# Nanobody variants against human carboxypeptidase Z

Target, carboxypeptidase Z (CPZ): NPAGECHRPPAADSATCVDLQLRTCSDAAYNHTTFPNLLQHRSWEVVEASSEYILLSVLHQLLEGQCNPDLRLLGCAVLAPRCEGGWVRRPCRHICEGLREVCQPAFDAIDMAWPYFLDCHRYFTREDEGCYDP

Starting nanobody, numbered sequentially: QVQLQESGGGLVQPGGSLRLSCAASGFTFDDYGMSWVRQAPGEGREWVSSISSSGGSTWYADSVKGRFTIARDNVKNTLYLLMDSLKSDDTAVYYCAKPHSKGRWAPLDYWGQGTQVTVSS

The predicted pose of the binder on its target:
Amino acid sequence: NPAGECHRPPAADSATCVDLQLRTCSDAAYNHTTFPNLLQHRSWEVVEASSEYILLSVLHQLLEGQCNPDLRLLGCAVLAPRCEGGWVRRPCRHICEGLREVCQPAFDAIDMAWPYFLDCHRYFTREDEGCYDP
Amino acid sequence: QVQLQESGGGLVQPGGSLRLSCAASGFTFDDYGMSWVRQAPGEGREWVSSISSSGGSTWYADSVKGRFTIARDNVKNTLYLLMDSLKSDDTAVYYCAKPHSKGRWAPLDYWGQGTQVTVSS
């Protein structure tokens, strides 16, 4: 190990960015994603059987017209994060925080806590770190 | 320890009815909201209906609203799904699901084996 450097071989970038195949996310502004996703799911089969995916279905149907599609698309950014040129781009934190504030009355009306998988500080990054608006 | 056993599935004609049951054990049933989730071949799991721990509130996916009725019997620790006006699109494995925690909309971490419903013309 002559340089002591941590050299990743060039990722097989085609294997890193894959087609976005979640029907519920078909209107996302991007067409490619990666595995593992931000929740460490490693395949579409795992995603589509996950509690997070099911909760997005619930939210889509119970919060129609109030927070959708913005809330659904925020969830898509966690389950099927944007992948460009072999790089994962994280969604912007301020978008998550703003949507949470706007949606809080709707969540209160159905007695539902903000979803754990949409934690704005865990899965979303600041603008100066290169985030995107989902 | 948590056990959920679905039953009542079968082959039915379009327009027919079925009643699914889910026997629950290994936890205090009336402390938790419960849900039905279904999965058609080659598709992801689709939420169908949920009911509050007391049974006082119910919720339905748009695709089943007006045709399905969720109910629970907290004495018998049993969850039900009454399905009327069945369509071919209702063909799926139906799962009874329990959330991890006592919230109404907590993640669904416990699942039964499922019961097959087939609606064929």
């Amino acid at each position: 190990n002559p340089a002591g450097e941590c050299h990743r071989p060039p990722a097989a970038d085609s294997a890193t960015c894959v087609d976005l195949q979640l029907r519920t996310c078909s209107d996302a502004a991007y067409n490619h994603t990666t595995f593992p996703n931000l929740l460490q799911h490693r395949s579409w089969e795992v995603v589509e059987a996950s509690s997070e995916y099911i909760l997005l279905s619930v939210l889509h149907q119970l919060l129609e017209g109030q927070c959708n599609p913005d809330l659904r698309l925020l969830g898509c950014a966690v389950l099927a994060p944007r992948c460009e040129g072999g790089w994962v781009r994280r969604p912007c934190r301020h978008i998550c925080e703003g949507l949470r504030e706007v949606c809080q009355p709707a969540f209160d009306a159905i007695d539902m806590a903000w979803p754990y998988f949409l934690d704005c500080h865990r899965y979303f990054t600041r603008e100066d770190e290169g985030c995107y608006d989902p | 320890q948590v056990q959920l056993q679905e039953s009542g599935g079968g082959l039915v004609q379009p327009g027919g009815s079925l009643r699914l049951s889910c026997a629950a054990s290994g936890f205090t049933f009336d402390d938790y909201g419960m849900s039905w989730v279904r999965q058609a071949p080659g598709e992801g799991r689709e939420w169908v209906s949920s009911i509050s721990s007391s049974g006082g509130s119910t919720w339905y996916a748009d695709s089943v609203k007006g045709r399905f009725t969720i109910a629970r019997d907290n004495v018998k620790n049993t969850l039900y799904l009454l399905m009327d006006s069945l369509k071919s699109d209702d063909t799926a494995v139906y799962y009874c699901a329990k959330p991890h925690s006592k919230g109404r909309w907590a993640p669904l971490d416990y699942w039964g084996q499922g019961t097959q419903v087939t609606v064929s013309s």

All structures and binding effects described here were computed, and only experiments could confirm them.

## CDR2 and the CDR3 contact with target Ser51

The first mutant combined Trp59→Phe in the binder's CDR2 with Leu108→His in CDR3. Trp59 had rested against target Leu62, and the Leu108 backbone had hydrogen-bonded to target Ser51. It ranked far worse than the starting design, which remained the baseline. No reliable pose emerged, so the contacts could not explain the loss.

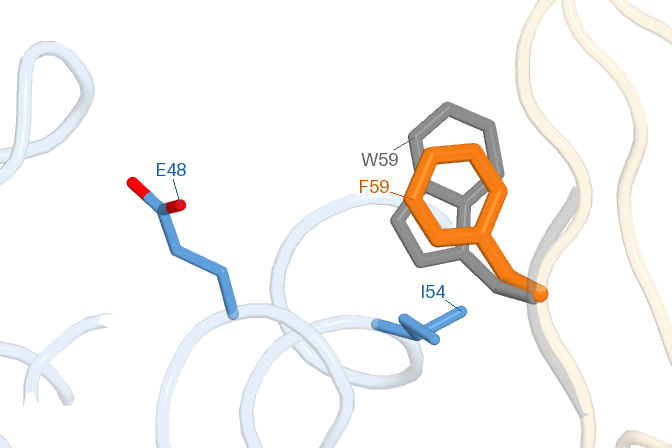
Trp59→Phe with target Glu48 and Ile54, the old binder overlaid on the new pose (old side chain gray, new orange, target residues blue). Throughout, dashed lines are the polar contacts of just the one model drawn; a bond that most other predictions lack is treated as absent in the text.

Pro107→Leu and Leu108→Tyr replaced a proline touching target Tyr116 and the leucine bonded to target Ser51. The pair was expected to hurt slightly. Leu107 reached target Ser51, Glu52, Leu55, Tyr116 and Phe117, and Tyr108 kept the backbone bond. Binder Trp105, however, lost its hydrogen bond to target Ile110, perhaps offsetting the wider contact.

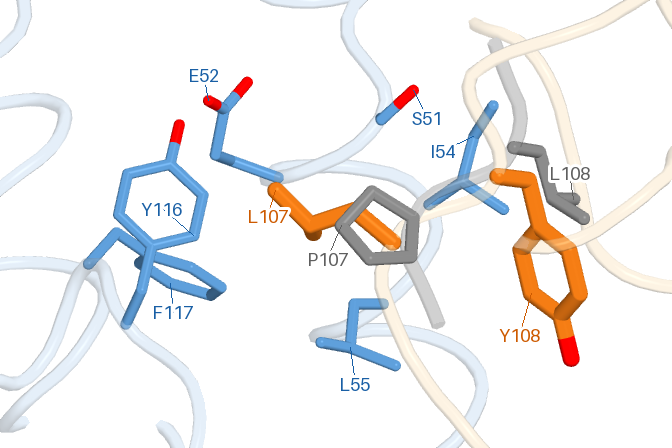
Pro107→Leu and Leu108→Tyr with target Ser51, Glu52, Leu55, Tyr116 and Phe117.

Leu108→Asn altered only the residue bonded to target Ser51, and ranked about level with the baseline, which was retained. The bond persisted, probably because a backbone interaction does not require a particular side chain.

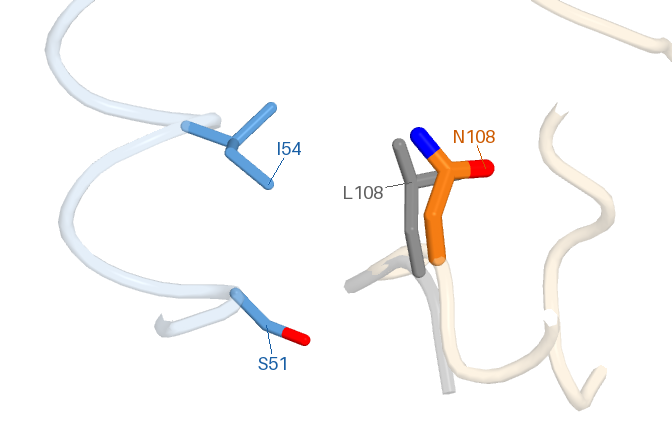
Leu108→Asn with target Ser51 and Ile54.

The next mutant paired Ser57→Arg, at a CDR2 position without a consistent target contact, with Leu108→Trp beside target Ser51. It ranked better and became the baseline. In a shifted pose, Arg57 formed a salt bridge with target Asp111 and a hydrogen bond to the backbone of target Ala109. Trp108 kept its backbone bond and lay against target Ser51, Ile54 and Leu55. Charge pairing, coverage of this largely hydrophobic helical patch, or both could have contributed.

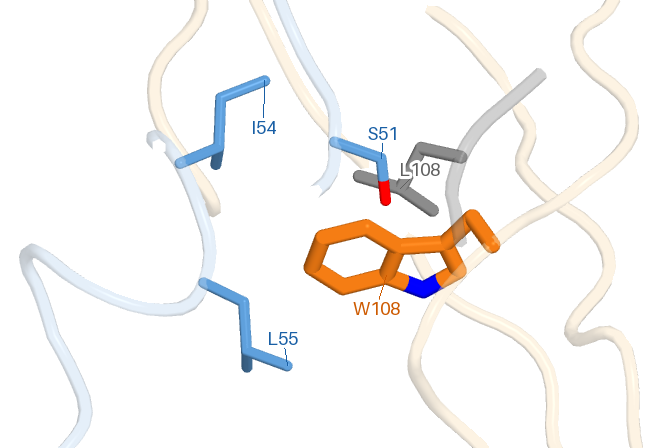
Leu108→Trp with target Ser51, Ile54 and Leu55.

Trp108→Arg exchanged the ring covering that patch for a flexible, charged side chain. By the model, the mutant was far less likely to bind. It could not be placed with confidence, possibly because a charge is poorly suited to the surface formed by target Ile54 and Leu55.

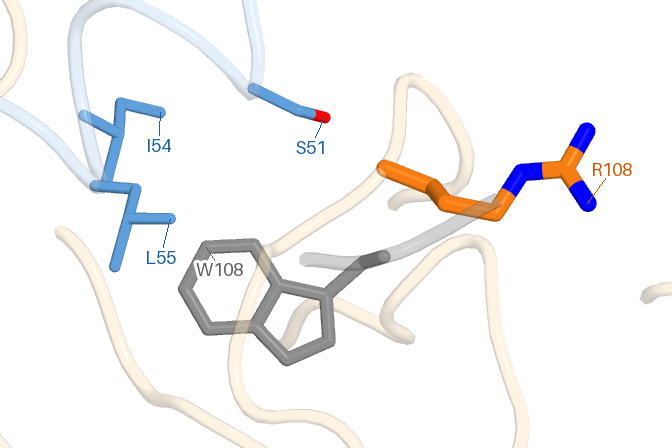
Trp108→Arg with target Ser51, Ile54 and Leu55.

Trp108→Ala reduced the same ring to a methyl group and ranked far worse. Again the pose was uncertain. Since alanine adds no charge, this baseline appeared to depend on the tryptophan's packing, even though the starting design had tolerated asparagine there.

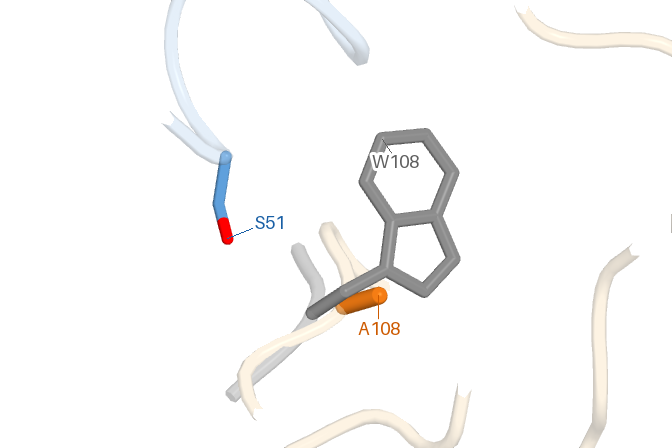
Trp108→Ala with target Ser51, the old binder overlaid on the new pose.

## Around the target loop from Asp111 to Phe117

Arg104→Phe replaced a CDR3 residue that had formed a salt bridge with target Asp108 and leaned on target Asp111, Met112 and Ala113. The change was expected to help and was carried forward. Phe104 kept the loop contacts without the salt bridge, while binder Arg45 regained a backbone hydrogen bond to target Glu48. Packing seemed to matter more than charge here.

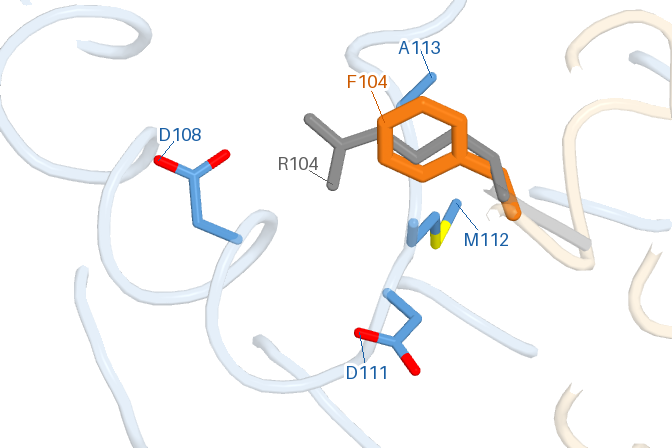
Arg104→Phe with target Asp108, Asp111, Met112 and Ala113.

Ala106→Leu enlarged a CDR3 residue that had touched target Met112 and shared a backbone hydrogen bond with target Ala113. This mutant ranked far worse. The pose shifted, and Leu106 met target Ser51, Glu52 and Leu55 instead. The branched side chain may have reached the helix only by giving up the loop.

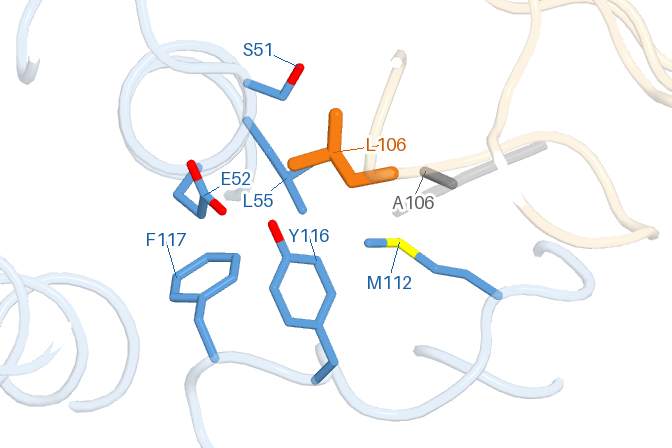
Ala106→Leu with target Ser51, Glu52, Leu55 and Met112.

Trp59→Phe, now made alone, shrank the ring lying against target Leu62, Ile110 and Asp111. The ranking hardly moved, and the baseline kept tryptophan. Phe59 still touched target Leu62 and Ile110, suggesting that a smaller aromatic ring could cover this hydrophobic pair.

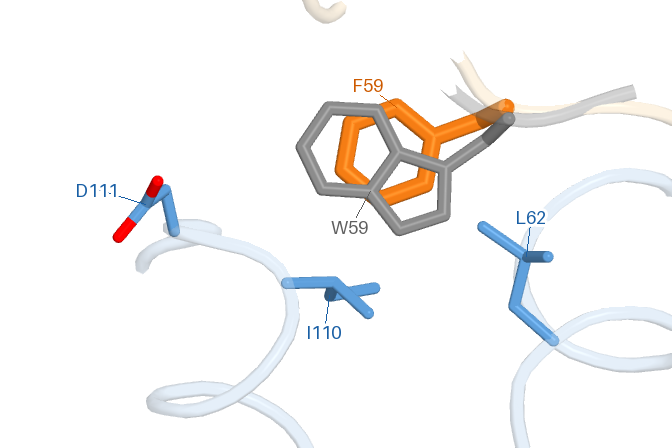
Trp59→Phe with target Leu62, Ile110 and Asp111.

Ala106→Gln put a polar side chain where alanine had contacted target Met112 and Ala113. It was expected to hurt greatly. Gln106 hydrogen-bonded to the Ala113 backbone but left Met112, and binder Arg57 lost its salt bridge. An amide was probably a poor match for these largely nonpolar surroundings.

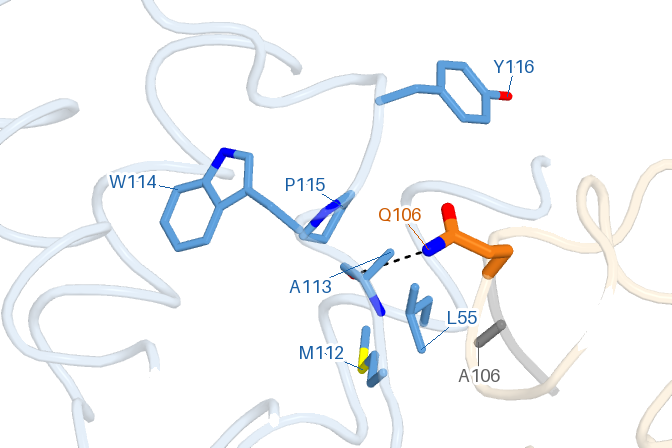
Ala106→Gln with target Leu55, Met112, Ala113 and Tyr116.

Ala106→Phe placed an aromatic ring at the same site beside target Met112 and Ala113. The model rated this mutant more likely to bind, and it became the baseline. Phe106 lacked the backbone bond but retained target Met112 and added Ser51, Leu55, Tyr116 and Phe117. Its flat ring apparently spanned helix and loop as neither leucine nor glutamine had.

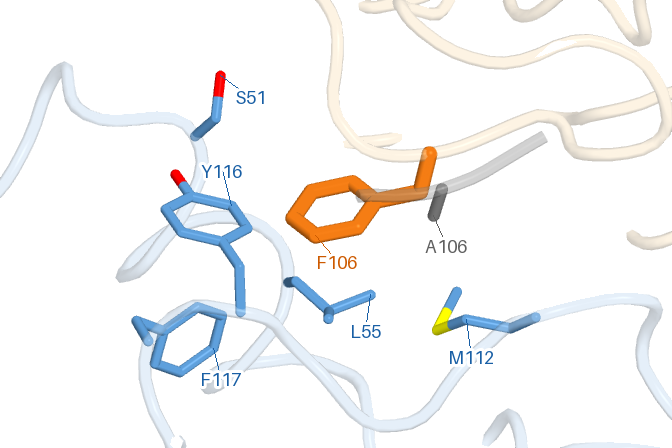
Ala106→Phe with target Ser51, Leu55, Met112, Tyr116 and Phe117.

## Contacts along the target helices

Trp59→Phe was next combined with Trp105→Lys in CDR3. Trp59 had touched target Leu62, Ile110 and Asp111, while Trp105 had sat against target Leu62 and Met112 and hydrogen-bonded to the Ile110 backbone. The mutant ranked far worse, with no dependable pose. Because Phe59 had been tolerated on the previous baseline, placing lysine in a hydrophobic site was the likelier cause, although that change was not tested alone.

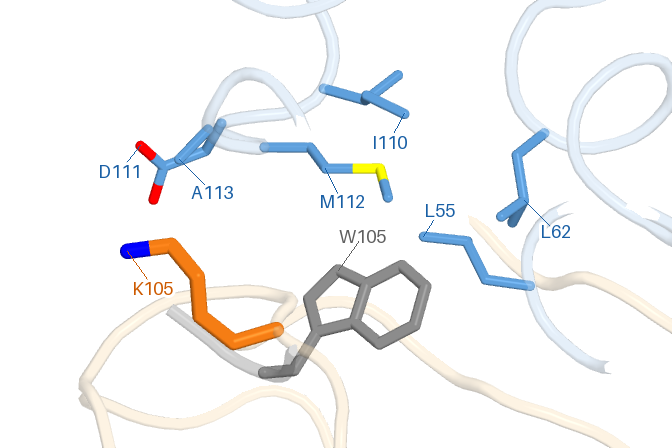
Trp105→Lys with target Leu55, Leu62, Ile110 and Met112.

Trp59→Ile substituted a branched aliphatic side chain for the ring on target Leu62, Ile110 and Asp111. Binding became far less likely, by the model. Ile59 only grazed Leu62, and binder Phe104 and Trp105 also lost contacts. Hydrophobicity alone seemed insufficient without the reach of an aromatic ring.

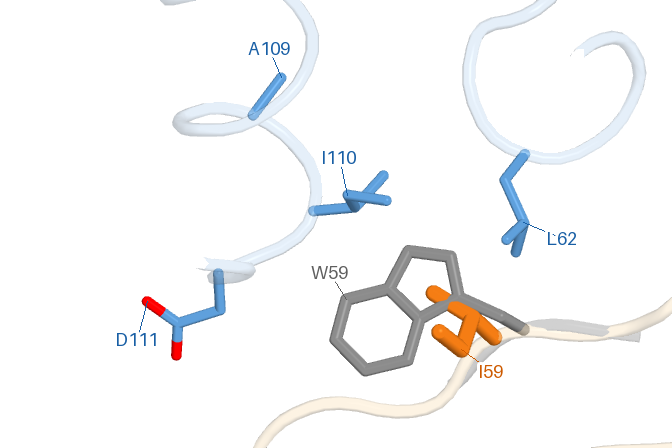
Trp59→Ile with target Leu62, Ala109, Ile110 and Asp111.

Arg57→Tyr and Trp108→Thr replaced the arginine bonded to target Ala109 and Asp111 and the ring resting on target Ser51 and Ile54. Together they ranked far worse. In a shifted pose, Tyr57 found no lasting partner, while Thr108 made a backbone hydrogen bond to target Ser51 and touched target Tyr116. Losing either the salt bridge or the helix packing could have been responsible.

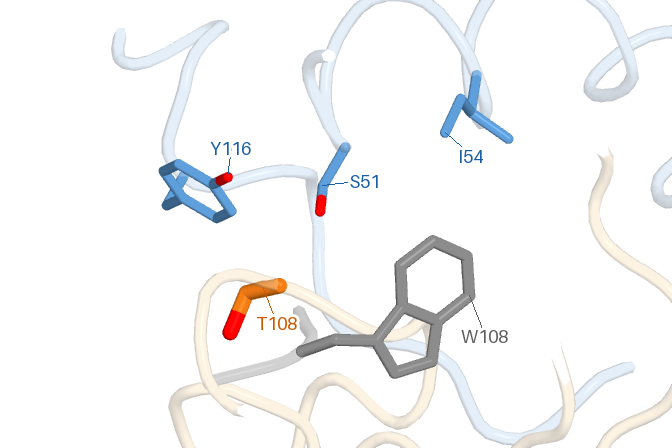
Trp108→Thr with target Ser51, Ile54 and Tyr116.

## The interface as a whole

The best design carried Ser57→Arg, Arg104→Phe, Ala106→Phe and Leu108→Trp. It ranked far better than the start, and its interface was predicted with confidence.

Final nanobody: QVQLQESGGGLVQPGGSLRLSCAASGFTFDDYGMSWVRQAPGEGREWVSSISSSGGRTWYADSVKGRFTIARDNVKNTLYLLMDSLKSDDTAVYYCAKPHSKGFWFPWDYWGQGTQVTVSS

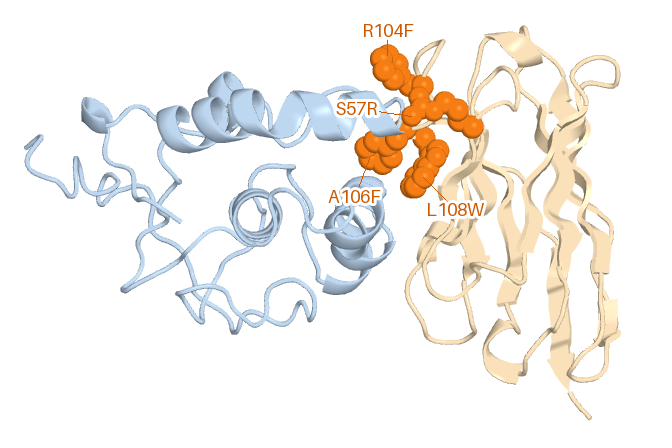
The final complex, with the target pale blue, the binder pale orange and side chains that differ from the start as orange spheres.

The predictions favored an aromatic CDR3 spread across the target's helix and adjoining loop. Binder Phe104 lay along target Asp111 to Ala113, Trp105 met target Leu62 and Met112, Phe106 bridged target Leu55 and the loop, and Trp108 covered target Ser51 and Ile54. In CDR2, they favored tryptophan or phenylalanine at position 59. Arg57 supplied a charge opposite target Asp111, though its contribution was never isolated. Framework residues Arg45 and Trp47, which were not varied, added packing along the helix.

The predictions argued against leucine or glutamine at binder position 106, isoleucine at 59, a small or positively charged replacement for Trp108, and probably lysine at 105.